A nanobody against a bacterial DUF1018 domain-containing protein

The surface covered by the nanobody lay in the C-terminal part of a bacterial DUF1018 domain-containing protein, where helices and adjoining loops presented aromatic and aliphatic side chains among polar ones. All structures and binding effects described here were predicted by computation, and none was measured.

Target sequence: MLDHKKLAVIHIVKKELKISEQEYRDTLEKISGVRSAKDLDNSDFQRLMRYFAKSGHYRASREGITFRQRMYIKHLLQDLAWDATHYTNFLKKYYKISETEALSKKEAGKVIESLKHILAGRK

Starting nanobody sequence: EVQLVESGGGLVQAGGSLRLSCAASGSNASDHFVGWYRQAPGKQRVVVASIDDLDTPNYSNSVKGRFTISRDNAKNTVYLQMNSLKPEDTAVYYCWLLGDGVRVYWGQGTQVTVSS

The two are predicted to dock like this:
């Protein structure tokens, strides 16, 4: 029913979401009434992709640094006159992280407070 | 306890030079980010220059090319060489050191006055 490209997409997403084989088979049956991706039709494929995107999107986006936090850090670095090398060395020294992209939302909040503290100076 | 003592401020004519010194005690300045703020009358303080624990310097756009931050690890002292001074550089200059736990230590400040 599905072509090889769609079957490959399902396999890739299953692997990226780290879904067990049992959970995967149960999800297929719940959504489509079948237990093999070969037996899906295109409408079942779309429902399955929506389910995976919601699950994967939710996990990935909620644990990482937000766009608002990125912009705030950029603003603080401009006020500190720090270039990328200075900032990277700060992250490595005080947070043991080599790049902004690796920060969680919680860690980014701490970095923001640290940069604000440095910028404020006198304490 | 970390202490910072600034020196080298004073009155200088526009186009002149000054060298500020920041002597640190109670910590090795070479192990820390160290830098300079300045605060002009009636204005908020701003960062001027900093040097990280890997000796990488960094400058605000207003001083880049004119000021040089450096340190002498044997003397535990940080310097700010200020060349081509302008009346706009008139401010109190403060040395700061970023210690463990992102704690900021701060000197008493030294006045720099650049006359026309």
């Amino acid at each position: 029913m599905l072509d090889h490209k769609k079957l490959a997409v399902i396999h890739i997403v299953k692997k990226e979401l780290k879904i067990s084989e049992q959970e995967y088979r149960d999800t297929l049956e719940k959504i489509s009434g079948v237990r093999s991706a070969k037996d899906l039709d295109n409408s079942d494929f779309q429902r399955l992709m929506r389910y995976f995107a919601k699950s994967g999107h939710y996990r990935a986006s909620r644990e990482g640094i937000t766009f608002r936090q990125r912009m705030y850090i950029k603003h603080l670095l401009q006020d500190l006159a720090w270039d990328a090398t200075h900032y990277t060395n700060f992250l490595k020294k005080y947070y043991k992280i080599s790049e902004t992209e690796a920060l969680s939302k919680k860690e980014a909040g701490k970095v923001i407070e640290s940069l604000k503290h440095i910028l404020a100076g006198r304490k | 306890e970390v202490q910072l003592v600034e020196s080298g401020g004073g009155l200088v004519q526009a186009g002149g030079s000054l060298r500020l010194s920041c002597a640190a005690s109670g910590s090795n300045a070479s192990d820390h980010f160290v830098g300079w703020y300045r605060q002009a009358p009636g204005k908020q303080r701003v960062v001027v220059a900093s040097i990280d624990d890997l000796d990488t310097p960094n400058y605000s756009n207003s001083v880049k090319g004119r000021f040089t931050i450096s340190r002498d690890n044997a003397k535990n002292t940080v310097y700010l060489q200020m060349n081509s001074l302008k009346p706009e550089d008139t401010a109190v200059y403060y040395c700061w050191l970023l210690g463990d736990g992102v704690r900021v230590y701060w000197g008493q400040g030294t006045q720099v006055t650049v006359s026309s």

Residues are numbered sequentially along each chain, without an antibody numbering scheme. In the starting model, Phe33 of CDR1 lay against target Trp82, His86, Asn89, Phe90, Lys93 and Tyr94. CDR2 made mostly polar contacts around target His86 and Asn89, and its Asp53 formed a salt bridge with target Lys93. CDR3 covered target Phe90, Tyr94 and Ile118, while the framework reached target Leu80 and Gly121. Each round compared one nanobody substitution with the parent sequence, the best design up to that point.

In the first round, Gly101Thr in CDR3 was predicted to be neutral. Neither glycine nor threonine held a steady contact with the target, so the added side chain had no evident partner. A few contacts shifted elsewhere, and the parent sequence was kept.

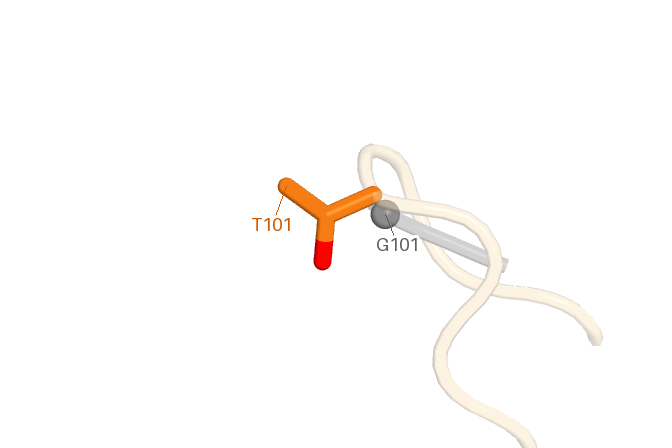
Gly101Thr, with no target residue near enough to draw; close-ups show the old side chain in gray, the new one in orange and target residues in blue. Dashes in these pictures mark polar contacts in a single prediction; the text counts only contacts that most of the models share.

Ser50Tyr in CDR2 brought a large predicted loss. The small serine hydroxyl had formed a hydrogen bond with target His86, whereas the tyrosine variant could not be placed reliably on the target. A phenol ring probably needed more room than this site offered.

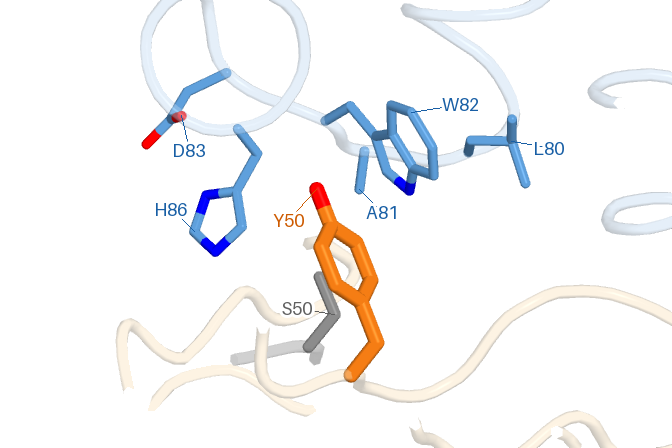
Ser50Tyr with target Leu80, Ala81, Trp82, Asp83 and His86.

Thr56Asn, also in CDR2, was predicted to be beneficial. Threonine had only grazed target Thr85, His86 and Asn89, while asparagine settled against Thr85, perhaps because its amide reached farther along this polar patch. Elsewhere, nanobody Arg45 gained contact with target Gly121, and nanobody Tyr37, Val102 and Val104 gave up contacts at target Ile118 or Gly121. Asn56 entered the parent sequence.

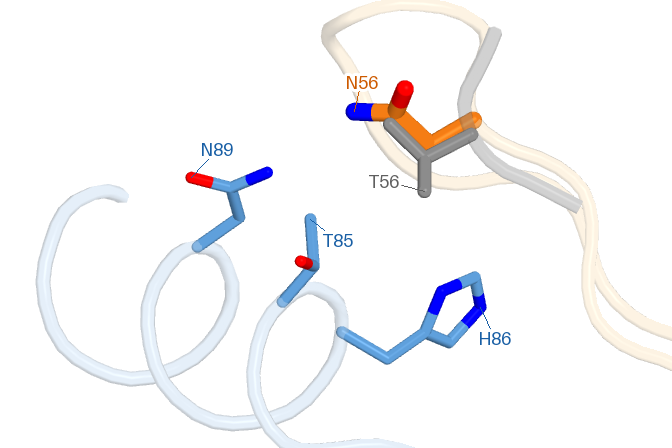
Thr56Asn with target Thr85, His86 and Asn89.

Ser50Lys was predicted to be strongly deleterious. In the updated parent sequence, this CDR2 serine was hydrogen-bonded to both target Trp82 and His86, and with lysine no dependable binding arrangement emerged. As with tyrosine, size was a likely obstacle, possibly compounded by burial of a charge.

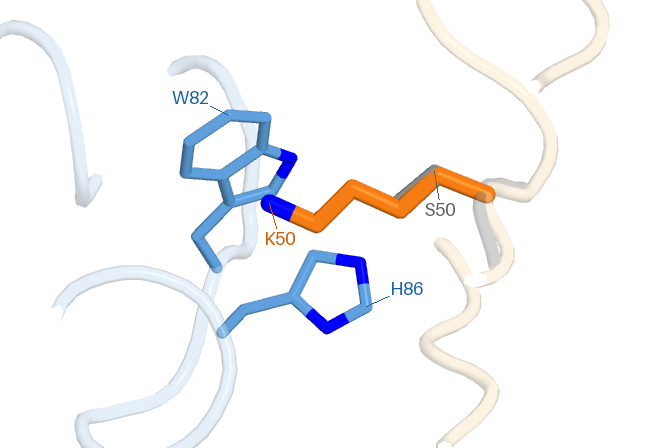
Ser50Lys, superposed on the earlier design's pose, with target Trp82 and His86.

A large predicted loss followed Phe33Val in CDR1. The phenylalanine ring had touched target Trp82, His86, Asn89, Phe90 and Tyr94, and its backbone was hydrogen-bonded to that tyrosine. The valine variant yielded no trustworthy complex. Although still hydrophobic, valine was presumably too short to span this largely aromatic cluster.

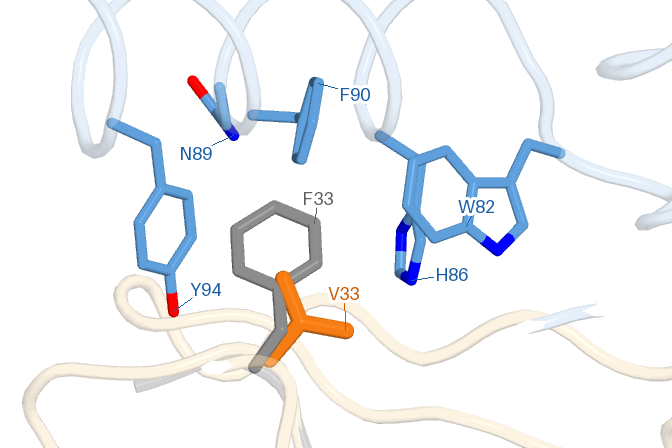
Phe33Val, superposed on the earlier design's pose, with target Trp82, His86, Asn89, Phe90 and Tyr94.

For Leu98Asp in CDR3, the prediction was a large loss. Leucine had rested against target Phe90, Tyr94 and Ile118, with a backbone hydrogen bond to the tyrosine. With aspartate, the nanobody's placement became uncertain. The substitution probably both removed nonpolar contact and forced a carboxylate away from water into a hydrophobic patch.

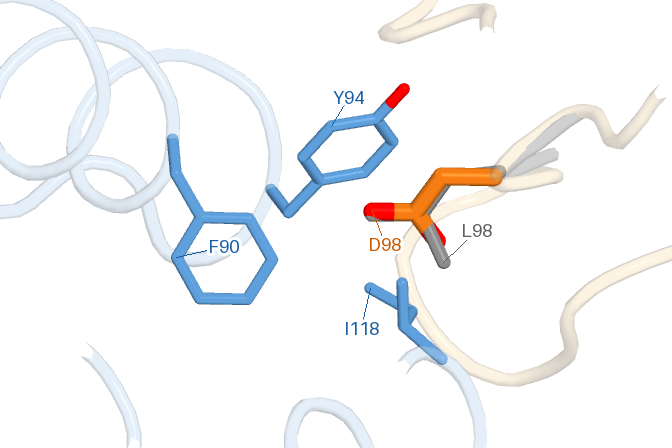
Leu98Asp, superposed on the earlier design's pose, with target Phe90, Tyr94 and Ile118.

Asp53Trp in CDR2 gave a predicted loss. By this stage aspartate lay against target Lys93 without the starting salt bridge. Tryptophan kept that contact and added target Asn89, while the contacts near target Ile118 and Gly121 largely reverted to their starting pattern. The extra contact did not help, perhaps because a bulky indole was a poor match for two polar partners.

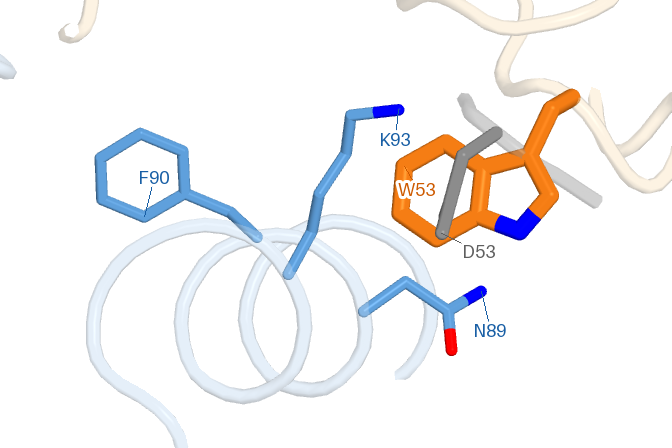
Asp53Trp with target Asn89, Phe90 and Lys93.

Val102Pro in CDR3 produced a predicted gain. Valine had contacted target Phe90, Tyr94, Tyr95 and Ser114, and proline retained only the two tyrosines, so a broader contact could not be the explanation. Proline rings often sit well against aromatic faces, and the restricted backbone may also have steadied the loop. Pro102 was carried forward.

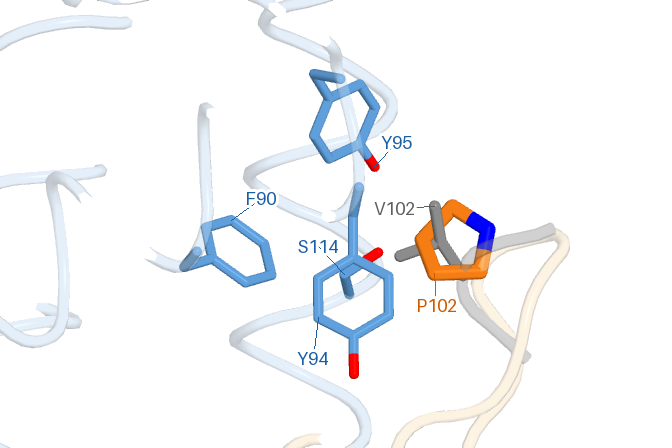
Val102Pro with target Phe90, Tyr94, Tyr95 and Ser114.

Asp53Asn was predicted to be beneficial. Both residues at this CDR2 position lay against target Lys93, and the only other change was that nanobody Asn58 lost a hydrogen bond to the backbone of target Asp83. These contacts did not explain the gain. Possibly a compact, neutral amide was easier to shield from water than a carboxylate lacking a salt bridge. Asn53 joined Asn56 and Pro102 in the parent sequence.

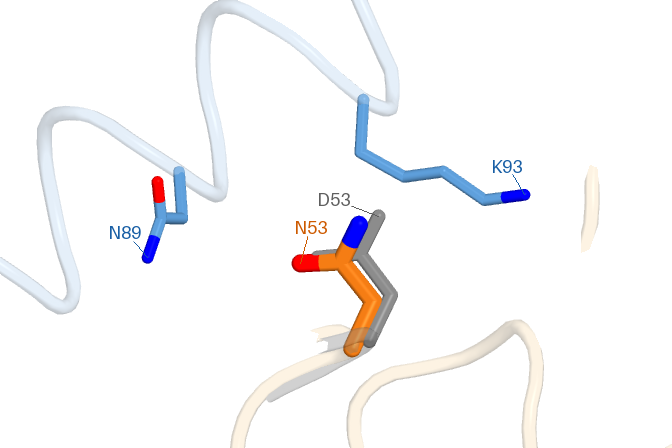
Asp53Asn with target Asn89 and Lys93.

Tyr59Leu in CDR2 made no appreciable predicted difference. Tyrosine and leucine each only brushed target Ala81, suggesting that the ring contributed little to recognition. Nanobody Asn58 regained its hydrogen bond to the backbone of target Asp83, but the substitution was not adopted.

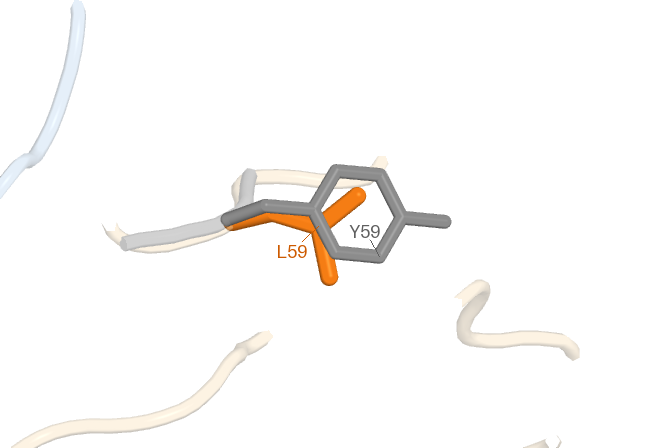
Tyr59Leu, with no target residue near enough to draw.

Asp52Asn in CDR2 was predicted to be deleterious. Asparagine preserved the aspartate's contact with target His86 and its hydrogen bond to target Asn89, and both it and nanobody Leu54 now lay against Asn89. However, nanobody His32 lost a hydrogen bond to target Tyr94, and nanobody Asn56 left target Thr85. The carboxylate may have helped organize the neighboring loops. The same exchange thus had opposite predicted effects at adjacent positions.

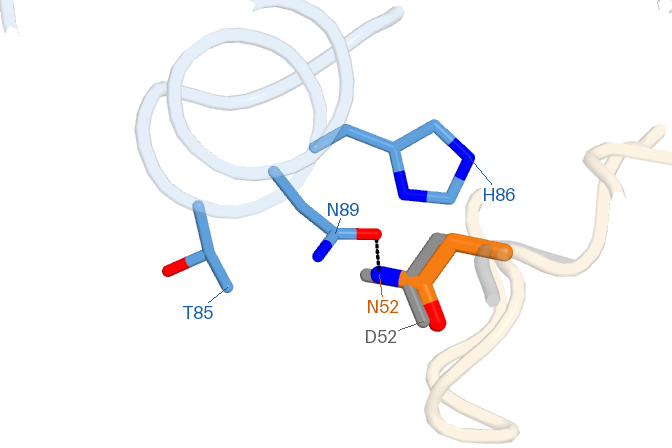
Asp52Asn with target Thr85, His86 and Asn89.

With Pro57Leu in CDR2 came a predicted loss. Both side chains made only glancing contact with target His86, but nanobody His32 and the backbone of Phe33 lost their hydrogen bonds to target Tyr94. The cost therefore seemed indirect, and the local contacts did not reveal how leucine disturbed CDR1.

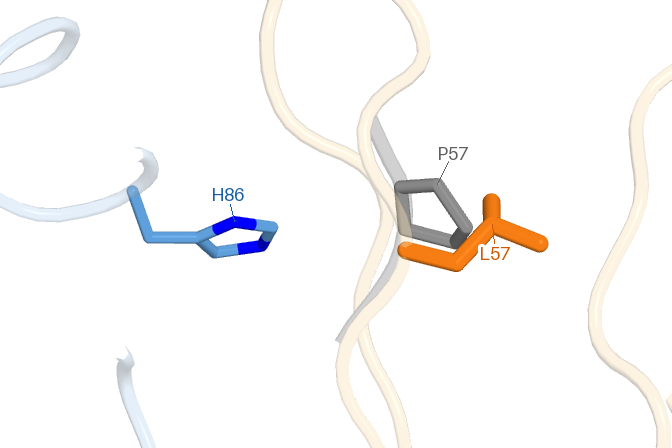
Pro57Leu with target His86.

Asn58Tyr in CDR2 led to a large predicted loss. Tyrosine kept the asparagine's contacts with target Trp82 and His86, and it also touched target Ala81 and hydrogen-bonded to its backbone. Meanwhile, nanobody Asn56 parted from target Thr85, nanobody Leu98 from target Ile118, and the nanobody's own framework Tyr94 from target Arg122. Accommodating the ring may have shifted the binder enough to loosen distant contacts.

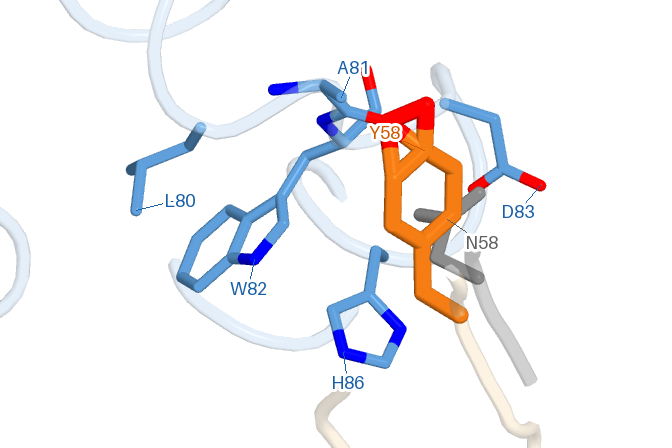
Asn58Tyr with target Leu80, Ala81, Trp82, Asp83 and His86.

Asn58Ser was predicted to be neutral. Serine gave up target Trp82, stayed against His86 and formed a hydrogen bond to the backbone of Ala81. In the nanobody framework, Gln108 replaced Gly107 as a hydrogen-bond partner of target Arg122. Since tyrosine had also bonded to Ala81, smaller size was the likelier reason that serine was tolerated. The parent sequence retained Asn58.

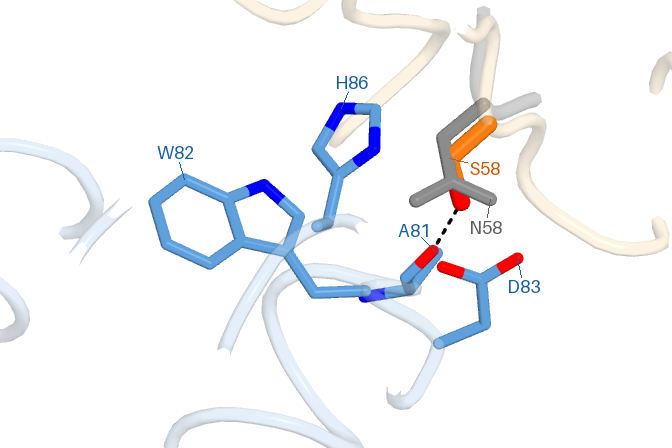
Asn58Ser with target Ala81, Trp82, Asp83 and His86.

Ser50Phe was predicted to be highly deleterious. The ring lay against target Trp82 and His86 but could not reproduce the CDR2 serine's hydrogen bond to His86. Nanobody Asn56 and Trp106 made new contacts, while framework Tyr37 and Arg45 lost their hold on target Arg122 and Ala120, respectively. Together with the tyrosine and lysine variants, this pointed to a site too tight for a large side chain, whether polar or not.

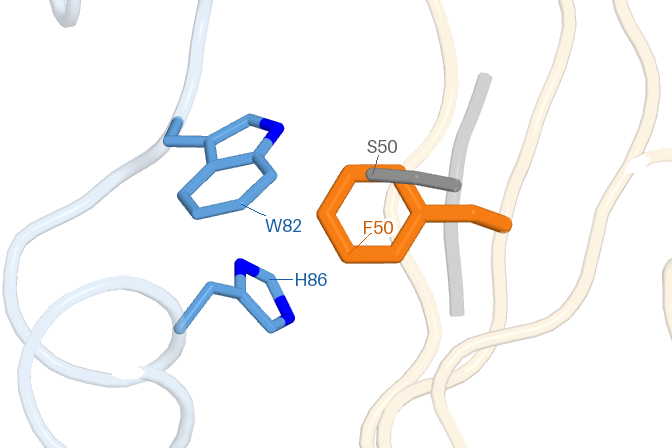
Ser50Phe with target Trp82 and His86.

Pro57Thr in CDR2 gave neither a predicted gain nor a loss. Threonine, like proline, scarcely reached target His86, and the other contacts held. The proline ring thus appeared dispensable, and the earlier cost of leucine may have reflected its greater size. Pro57 stayed in the parent sequence.

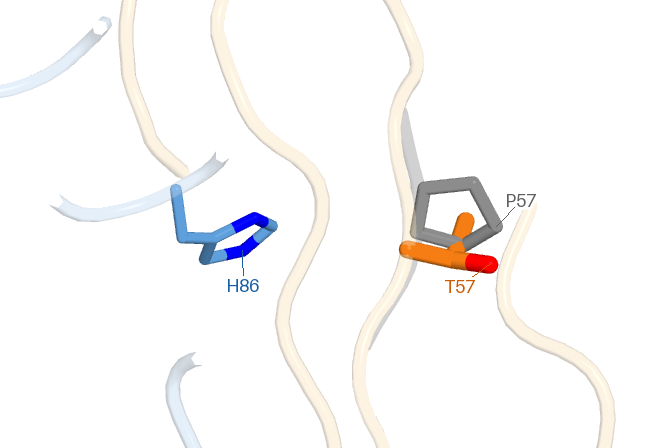
Pro57Thr with target His86.

The predicted effect of Leu54Lys in CDR2 was neutral. Both residues lay at the fringe of the interface, in marginal contact with target Asn89, where a charged group could presumably remain in water. The substitution was not kept.

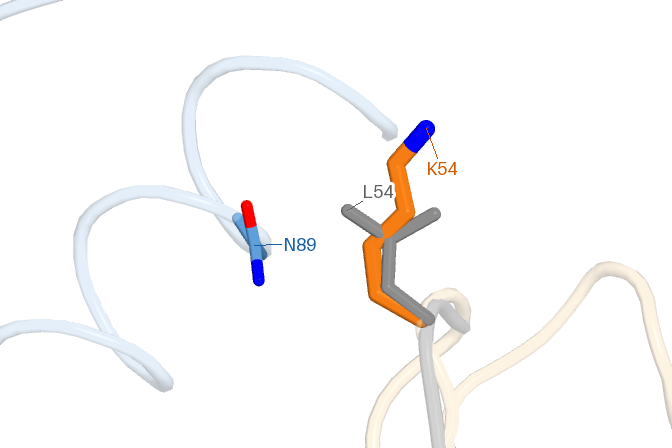
Leu54Lys with target Asn89.

Leu98Ser in CDR3 resulted in a predicted loss. Serine maintained the backbone hydrogen bond and the contact with target Tyr94 but lost target Phe90 and Ile118. Nanobody Pro102 also came away from target Tyr94 and Tyr95, suggesting that leucine supported neighboring CDR3 contacts. The loss was milder than with aspartate, plausibly because serine removed nonpolar surface without adding charge.

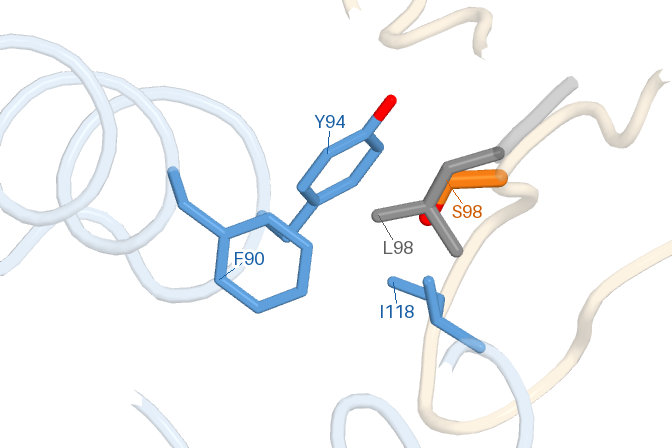
Leu98Ser with target Phe90, Tyr94 and Ile118.

The best design overall was Thr56Asn + Val102Pro + Asp53Asn. It showed a large predicted gain over the starting nanobody, and its interface was modelled with moderate confidence.

Final nanobody sequence: EVQLVESGGGLVQAGGSLRLSCAASGSNASDHFVGWYRQAPGKQRVVVASIDNLDNPNYSNSVKGRFTISRDNAKNTVYLQMNSLKPEDTAVYYCWLLGDGPRVYWGQGTQVTVSS

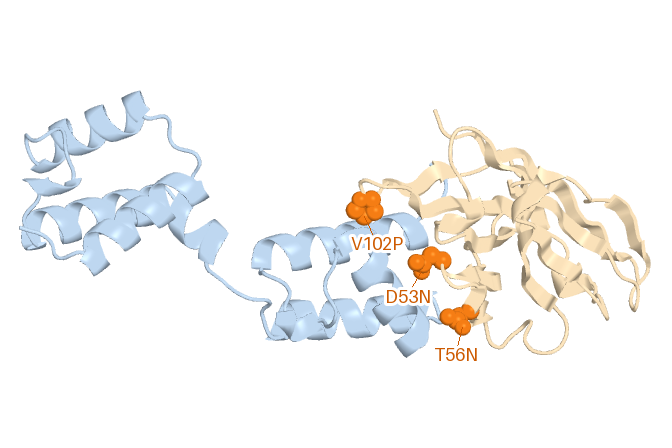
The final complex, with the target in pale blue, the nanobody in pale orange and the side chains that differ from the start as orange spheres.

For this target, the predictions favored a hydrophobic center bordered by compact polar residues. Nanobody position 33 called for a broad side chain such as phenylalanine to span target Trp82, His86, Phe90 and Tyr94. Position 98 suited a nonpolar leucine against target Phe90, Tyr94 and Ile118, and position 102 a proline against target Tyr94 and Tyr95. In CDR2, the preferred residues were a small hydrogen-bonding serine at 50 for target His86, aspartate at 52 for target Asn89, asparagine at 53 and 56 beside target Lys93 and Thr85, and asparagine or serine at 58. Framework residues, including Tyr37, Arg45 and Trp106, engaged the target's C-terminal end, although their importance was not tested.

The predictions disfavored bulky side chains at nanobody positions 50, 53 and 58, leucine at 57, asparagine at 52, a shorter side chain at 33, and small polar or acidic residues at 98. Peripheral positions 54, 59 and 101 tolerated the one substitution tried at each, without predicted benefit. Added local contact was an unreliable guide to predicted binding, since larger side chains could touch more of the target while contacts elsewhere were lost.